# Mutations in a nanobody directed at a YkvA family protein

The nanobody covers a largely hydrophobic surface on its target, a YkvA family protein from Sulfurimonas sp. This surface combines small residues, a tyrosine and branched side chains on helices with an intervening loop that presents leucine and methionine. All structures and outcomes described here are computed predictions of the interface, not measurements.

Target sequence: MSTNPPNVEKISELSHTYNAQQTAAAMPSYQKKSWFSDFKLLYEMISEKKFQLQSTTMLSVGGALAYVVLPTDVVPDFIPLMGWVDDALVLKIVMDSAKGEINRFRQFKVNGIL

Starting nanobody: QVQLQESGGGLVQAGGSLKLSCTASGLTSSILAMGWFRQIARKKREFVASIITVGGSTNYLDSVKGRFIISRDDAKNTLYLQMNSLKPEDTAVYYCAAITIIDFFLNGGQFAYWGQGTQVTVSS

Predicted starting complex, target first:
């Protein structure tokens, strides 16, 4: 059946699979990636207990970080209708969609207060 | 919220061409992908084509490959479907669909926003 839905249960749990310790452990392997500074910024933002995020931003950032860390063989099986979605694309879209909160976080880091 | 509005449907003779349009509005900066689906009377809605908004990667239903071309105007947030060499079996209501990055993570990669549909009728 060309129209069989993907495994919705596995995909719907992606934002809930975020693990800060696992993400931090994986981060050194990404240091040479062009998107590394964006990845690191999102990790710092979601990890900062003194900085409140909107729940939708927290879910999208968590989902993006988990997506980048997931094994390659798992991710392609979840996106049969859209084809391959690379890490740089996912990070770029989340950075753009959460631009306001990211800008507020940059000020928080400089001033220590936002 | 993303809102989608289709246009360009109509009646065409077999072998002819039509170009469908779909304009996205609302929180469009978060759209990860857009696509076209079709529904033939009394059948399940069927995937036709999709495009990822950044980079433009496309995917097609096998039966329309080489005949249909999906494209997108990024500046206008408008999706197109150029339908060539139309056959009577292409007769359907065509739906524009979109998925945001948030919906991608939360809804298992399923398209979450849908247009009202536009009728395409291909006469023999």
């Amino acid at each position: 059946m060309s129209t069989n839905p993907p495994n919705v249960e596995k995909i719907s749990e992606l934002s809930h699979t975020y693990n800060a310790q696992q993400t931090a452990a994986a981060m050194p392997s990404y240091q040479k990636k062009s998107w590394f500074s964006d990845f690191k910024l999102l990790y710092e933002m979601i990890s900062e207990k003194k900085f409140q995020l909107q729940s939708t931003t927290m879910l999208s950032v968590g989902g993006a970080l988990a997506y980048v860390v997931l094994p390659t063989d798992v991710v392609p099986d979840f996106i049969p209708l859209m084809g391959w979605v690379d890490d740089a694309l996912v990070l770029k879209i989340v950075m753009d969609s959460a631009k306001g909160e990211i800008n507020r976080f940059r000020q928080f880091k400089v001033n220590g207060i936002l | 919220q993303v809102q989608l509005q289709e246009s360009g449907g109509g009646l065409v003779q077999a072998g002819g061409s039509l170009k469908l349009s779909c304009t996205a509005s609302g929180l469009t900066s978060s759209i990860l992908a857009m696509g076209w689906f079709r529904q033939i009377a009394r059948k399940k809605r069927e995937f036709v084509a999709s495009i990822i908004t950044v980079g433009g990667s496309t995917n097609y239903l096998d039966s329309v490959k080489g005949r249909f071309i999906i494209s997108r105007d990024d500046a206008k947030n408008t999706l197109y479907l150029q339908m060539n060499s139309l056959k009577p079996e292409d007769t359907a209501v065509y739906y524009c669909a979109a998925i945001t990055i948030i919906d991608f993570f939360l809804n298992g990669g399923q398209f979450a926003y849908w247009g009202q549909g536009t009728q395409v009728t291909v006469s023999s």

Residues are numbered sequentially along each chain, not by an antibody scheme. Every mutation is in the nanobody, and each round is built on and compared with the best design so far, initially the starting sequence.

## Round 1: G55D and I99M

Nanobody Gly55, in CDR2, has no stable target contact, and Ile99, in CDR3, only grazes target Met82. On this prediction, G55D with I99M would make binding weaker, and the pair is discarded. The variant cannot be placed reliably on the target, so neither mutation can be singled out.

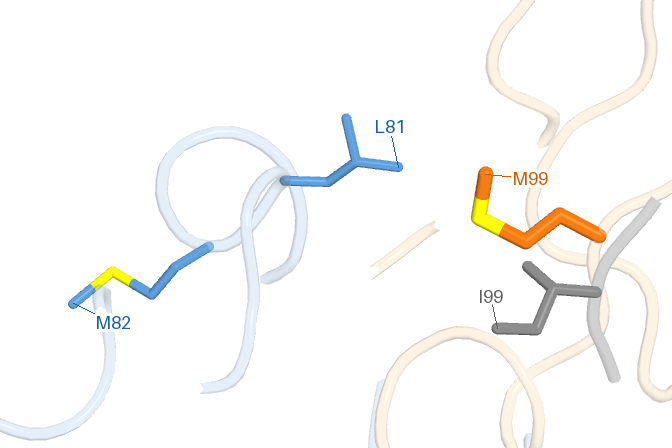
I99M near target Leu81 and Met82, with the old side chain gray, the new one orange and target residues blue. These views use one predicted model apiece and draw its polar contacts as dashes; the description keeps to bonds found in a majority of the models.

## Round 2: L106A and N107R

Neither Leu106 nor Asn107, neighbors in CDR3, holds a lasting contact with the target. The L106A/N107R variant is thought to be less able to bind and is dropped. It trims a hydrophobic side chain and adds a positive charge, but no dependable binding arrangement emerges to show which matters.

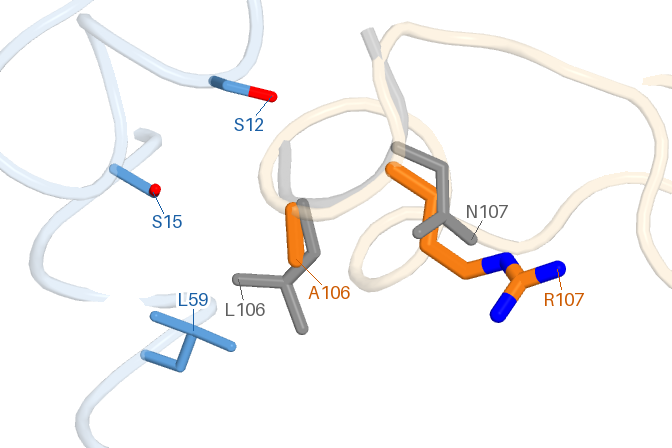
L106A and N107R with target Ser12, Ser15 and Leu59.

## Round 3: L106E and Q110I

Like Leu106, CDR3 residue Gln110 has no consistent target partner. Should L106E and Q110I be made, recognition of the target is expected to deteriorate, so neither is kept. The modelled complex is too uncertain to separate the effect of the new acid from that of the isoleucine.

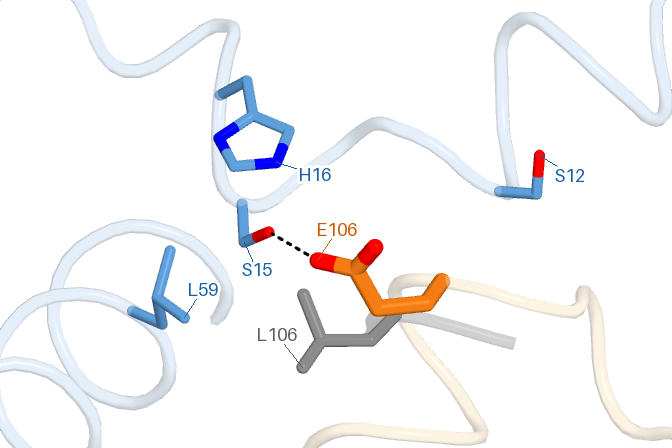
L106E with target Ser12, Ser15, His16 and Leu59.

## Round 4: F104L

Phe104 in CDR3 rests against target Tyr67, Ile79 and Met82. F104L is predicted to weaken binding, and phenylalanine stays. The variant's position on the target is unresolved. Leucine is also hydrophobic, but it probably cannot replace the broad ring face offered to the target tyrosine.

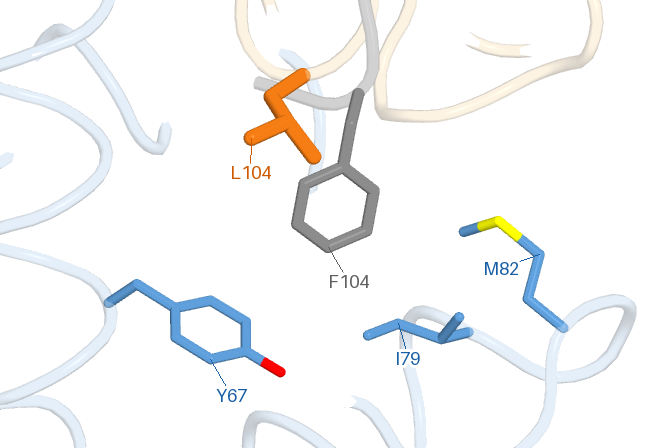
F104L, overlaid on the earlier design's pose, with target Tyr67, Ile79 and Met82.

## Round 5: S50R and G108A

Ser50 in CDR2 hydrogen-bonds to the backbone of target Leu81, while Gly108 in CDR3 brushes target Phe78. The S50R/G108A variant is expected to bind less well and is set aside. No trustworthy pose results. A long, charged arginine may fit poorly beside the target leucine, or the loop may need its glycine.

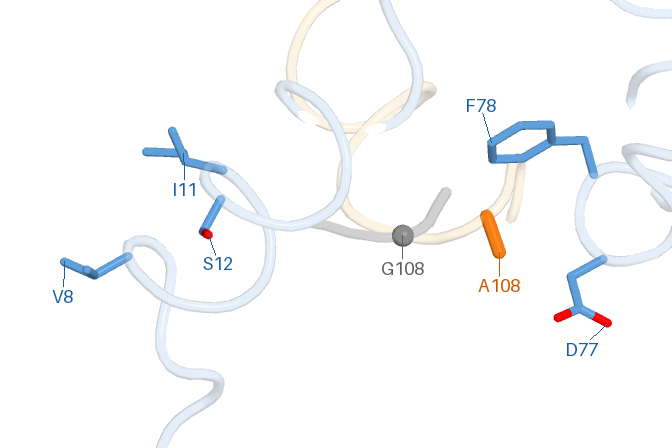
G108A with target Val8, Ile11, Ser12, Asp77 and Phe78.

## Round 6: G55D

Gly55, which has no regular target partner, is now mutated alone. With G55D, predicted recognition declines, and glycine is retained. The complex is again poorly defined, so contacts offer no explanation, although CDR2 may need the backbone freedom of glycine. This mutation alone could account for round 1.

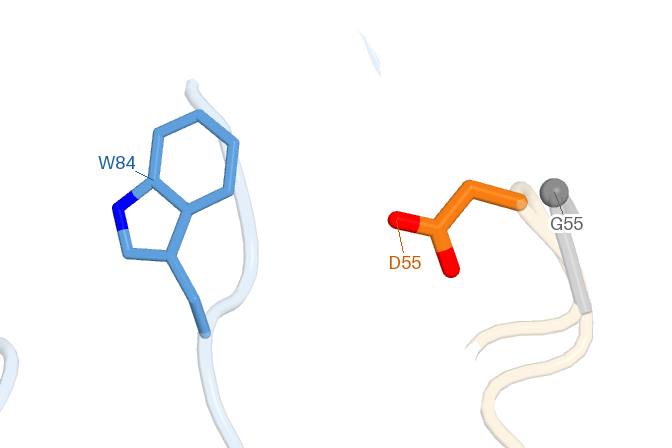
G55D, superposed on the earlier design's pose, near target Trp84.

## Round 7: N107R

Asn107, which does not steadily touch the target, is likewise mutated alone. On this prediction, N107R would make binding weaker, and it is not adopted. No reliable placement is found, and the cause is unclear. Because arginine suffices for a loss, round 2 says little about L106A.

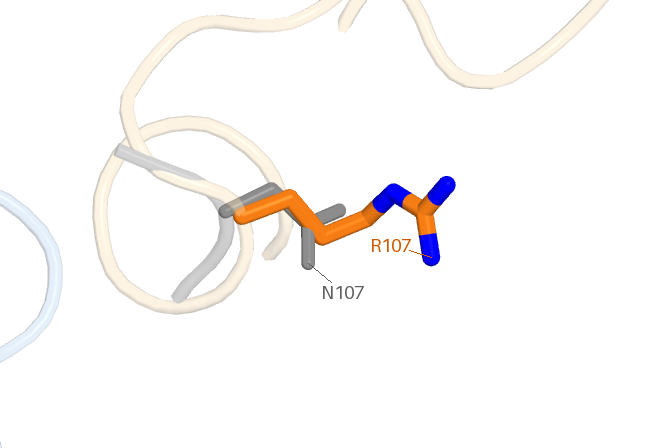
Close-up of N107R, with no target residue near enough to be drawn.

## Round 8: L106W

Leu106 makes no persistent contact in the starting complex. The L106W variant is thought to be better able to bind, and it becomes the best design so far.

Trp106 lies against target Lys10, Leu14, Thr17, Leu59 and Gly63 and hydrogen-bonds to the backbone of target Leu59. Nanobody Ile52 also gains target Met82, and Ile102 gains target Thr56. The large indole probably bridges helical surfaces that leucine does not engage, with target Gly63 leaving room for the ring.

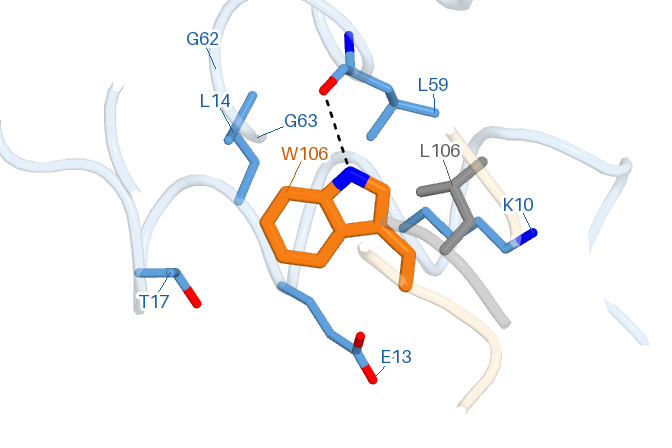
L106W among target Lys10, Glu13, Leu14, Thr17, Leu59, Gly62 and Gly63.

## Round 9: S50L and S57R

In CDR2, Ser50 bonds to the backbone of target Leu81, and Ser57 lightly touches target Met82. Should S50L and S57R be made, recognition is predicted to improve, and both are carried forward with L106W.

Leu50 trades the hydrogen bond for packing against target Leu81 and Trp84. Arg57 meets the same tryptophan and bonds to the backbone of target Gly83. Nanobody Ile52 and Asn59 also reach target Trp84, while some contacts with target Leu81 and Met82 disappear. Covering this aromatic ring plausibly outweighs those losses, though neither mutation is isolated.

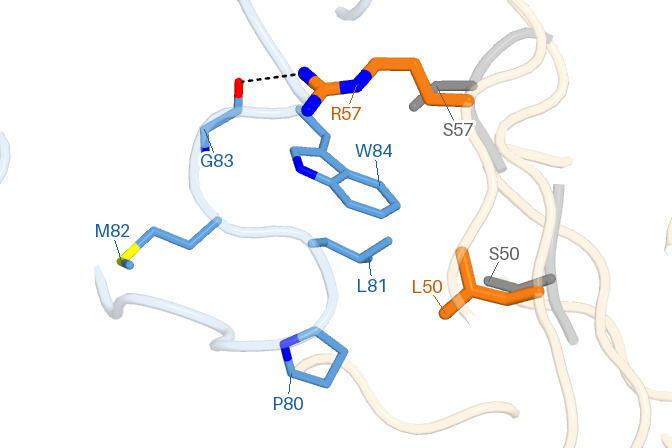
S50L and S57R beside target Pro80, Leu81, Met82, Gly83 and Trp84.

## Round 10: I31L and G108F

Ile31 in CDR1 skims target Ile93, and Gly108 skims target Phe78. Together, I31L and G108F would lower predicted affinity, and both are rejected.

Leu31 remains marginal, and Phe108 only brushes target Pro76, Asp77 and Phe78. Despite gains elsewhere, nanobody Trp106 loses its hydrogen bond and its packing with target Thr17 and Gly63. The added bulk at 108 may displace the tryptophan, although I31L could contribute.

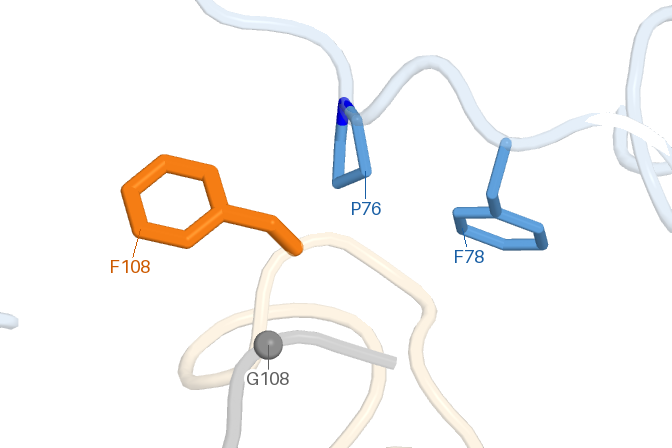
G108F near target Pro76 and Phe78.

## Round 11: N59R and F105N

Nanobody Asn59 contacts target Trp84, and Phe105 sits against target Gly63, Ala64, Tyr67 and Val90. The N59R/F105N variant is thought to be far less able to bind and is discarded.

No credible complex is obtained. The small target residues form a shallow nonpolar seat that a polar asparagine would probably fill poorly, but N59R may share responsibility.

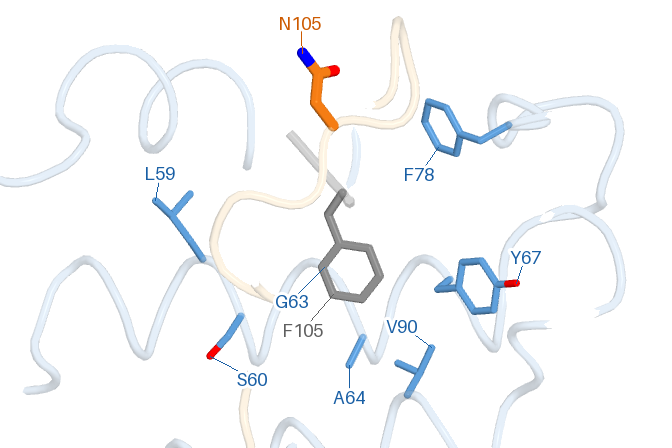
F105N, laid onto the earlier design's pose, with target Gly63, Ala64, Tyr67 and Val90 among the residues drawn.

## Round 12: W106S

Trp106 now spans target Lys10, Glu13, Leu14, Thr17, Leu59 and Gly63, and bonds to the backbone of target Leu59. With W106S, recognition is expected to deteriorate sharply, so tryptophan stays.

Ser106 makes only glancing contact with target Ile11, Ser12 and Ser15. Nanobody Phe105 picks up target Leu14, but Ile102 loses target Leu59. Together with round 8, this suggests that the site rewards a large ring covering both helices.

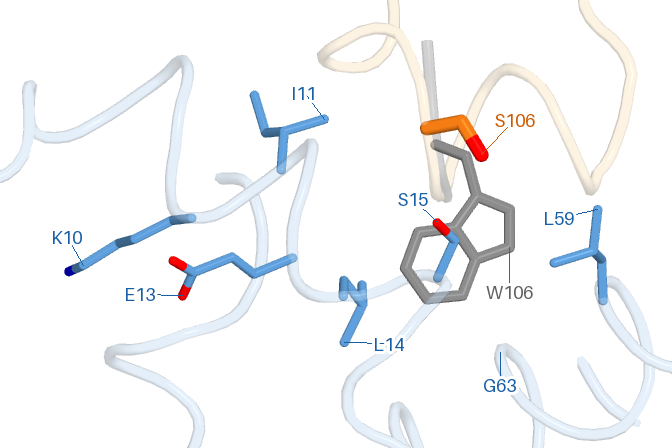
W106S with target Lys10, Ile11, Glu13, Leu14, Ser15, Leu59 and Gly63.

## Round 13: I31G and I101L

Ile31 lies at the edge of target Ile93, while Ile101 in CDR3 nestles against target Val90, Ile93 and Val94. On this prediction, I31G with I101L would leave binding about the same, and the best design so far is unchanged.

Gly31 stays peripheral, and Leu101 keeps only target Ile93. Gains elsewhere, including nanobody Phe111 against target Phe78, may offset the lost packing. The side chain at 31 appears to contribute little.

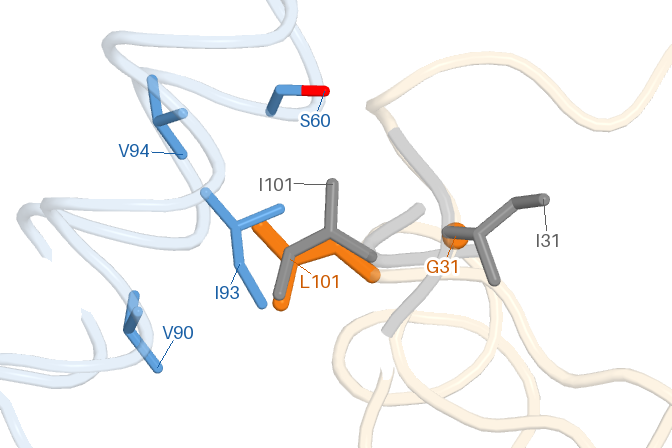
I101L and I31G with target Ser60, Val90, Ile93 and Val94.

## Round 14: S29N and I99M

Ser29 in CDR1 just reaches target Ile93, Asp96 and Ser97, and Ile99 now has no stable partner. The S29N/I99M variant is predicted to bind better and becomes the best design so far.

Asn29 hydrogen-bonds to the backbone of target Asp96 and contacts target Ser97. Met99 reaches target Leu81, although nanobody Leu50 loses target Trp84. An amide suits the polar rim and a flexible methionine suits the hydrophobic loop, so either may help. The result fits G55D being the liability in round 1.

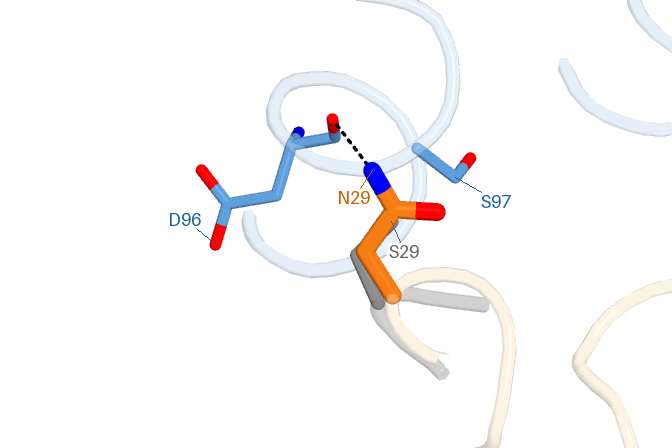
S29N beside target Asp96 and Ser97.

## Round 15: L50S and F104L

Leu50 leans on target Leu81, and Phe104 now contacts target Tyr67 and Val85. Should L50S and F104L be made, modelled recognition worsens, and neither is retained.

Ser50 recovers its backbone hydrogen bond, but Leu104 merely grazes target Tyr67, Pro76, Val85 and Val90. Nanobody contacts with target Met82 return, while Arg57 and Asn59 leave target Trp84. F104L was already unfavorable alone, so the cost of L50S is uncertain.

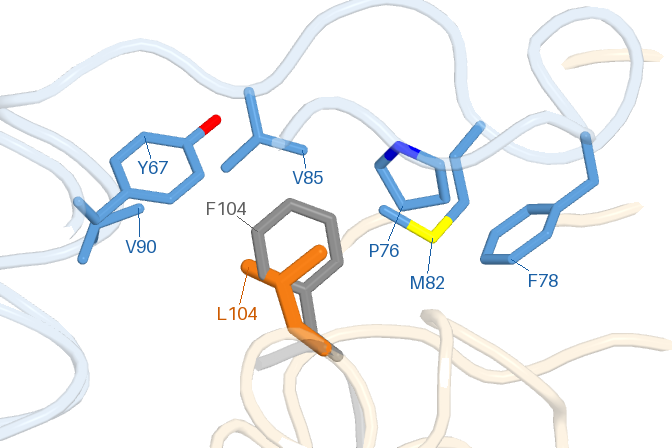
F104L with target Tyr67, Pro76, Phe78, Met82, Val85 and Val90.

## Round 16: I101L and A112G

Ile101 now rests on target Ile93, and Ala112 in CDR3 has no lasting contact. I101L with A112G would make predicted binding weaker, and the pair is dropped.

Leu101 touches target Ile93 and Val94, and Gly112 brushes the target's N-terminal segment. Nanobody Asp103 and Asn107 bond to target Asn4, while Ile102 loses target Ser60. These contacts do not readily explain the decline. Since I101L appeared tolerated in round 13, added flexibility from glycine is a possible cause.

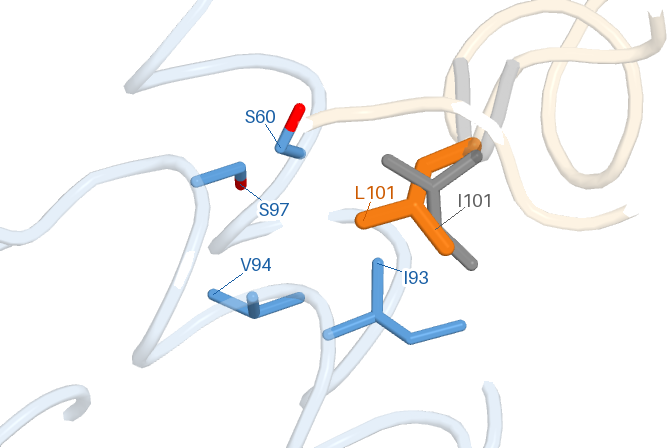
I101L with target Ser60, Ile93, Val94 and Ser97.

## Round 17: L32V

Leu32 in CDR1 lies against target Val85 and Ile93. The L32V variant is thought to be much less able to bind, and leucine is kept.

Val32 retains only target Ile93. Nanobody Leu50 loses target Leu81, Val54 loses target Lys92, and Phe105 loses target Ser60. The shorter valine probably cannot bridge the target's loop and helix, which would loosen packing well beyond this position.

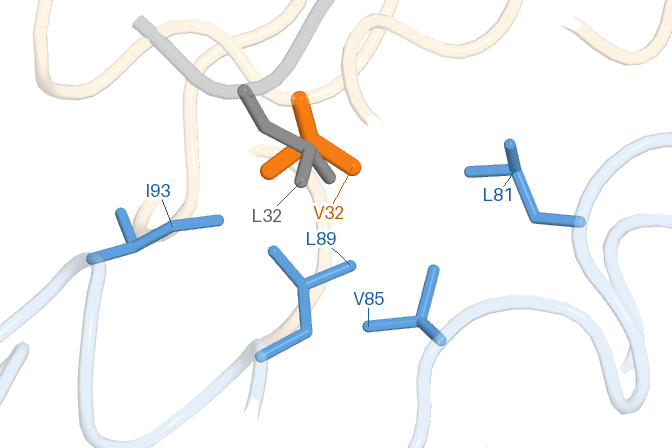
L32V with target Leu81, Val85, Leu89 and Ile93.

## The resulting design

The best design overall comes from round 14 and carries S29N, S50L, S57R, I99M and L106W. It is predicted to bind far better than the starting nanobody, with moderate confidence in the modelled interface.

Final nanobody: QVQLQESGGGLVQAGGSLKLSCTASGLTNSILAMGWFRQIARKKREFVALIITVGGRTNYLDSVKGRFIISRDDAKNTLYLQMNSLKPEDTAVYYCAAMTIIDFFWNGGQFAYWGQGTQVTVSS

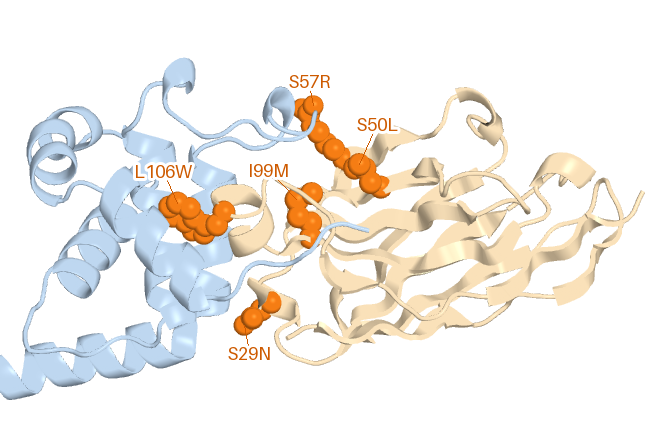
The final complex, with the target pale blue, the nanobody pale orange and side chains that differ from the start as orange spheres.

## What this target wants from a binder

The predictions favor aromatic side chains in CDR3: tryptophan at 106 against target Leu14, Leu59 and Gly63, and phenylalanine at 104 against target Tyr67. They also favor a leucine at 32, long enough to reach both target Val85 and Ile93. Single mutations support each of these choices.

Less directly, they favor phenylalanine at 105 over target Gly63 and Ala64, and branched hydrophobic residues at 101 and 102 against the helices. Leucine at 50 and methionine at 99 cover target Leu81, arginine at 57 lies against target Trp84, and asparagine at 29 bonds to the polar rim at target Asp96. Evidence for these positions comes from paired mutations or contacts alone.

The predictions disfavor shrinking nanobody residues 32, 104 or 106, and placing aspartate at 55 or arginine at 107, even though the original residues there make no stable contact. More tentatively, they argue against a polar residue at 105, replacing Gly108, or introducing glycine at 112.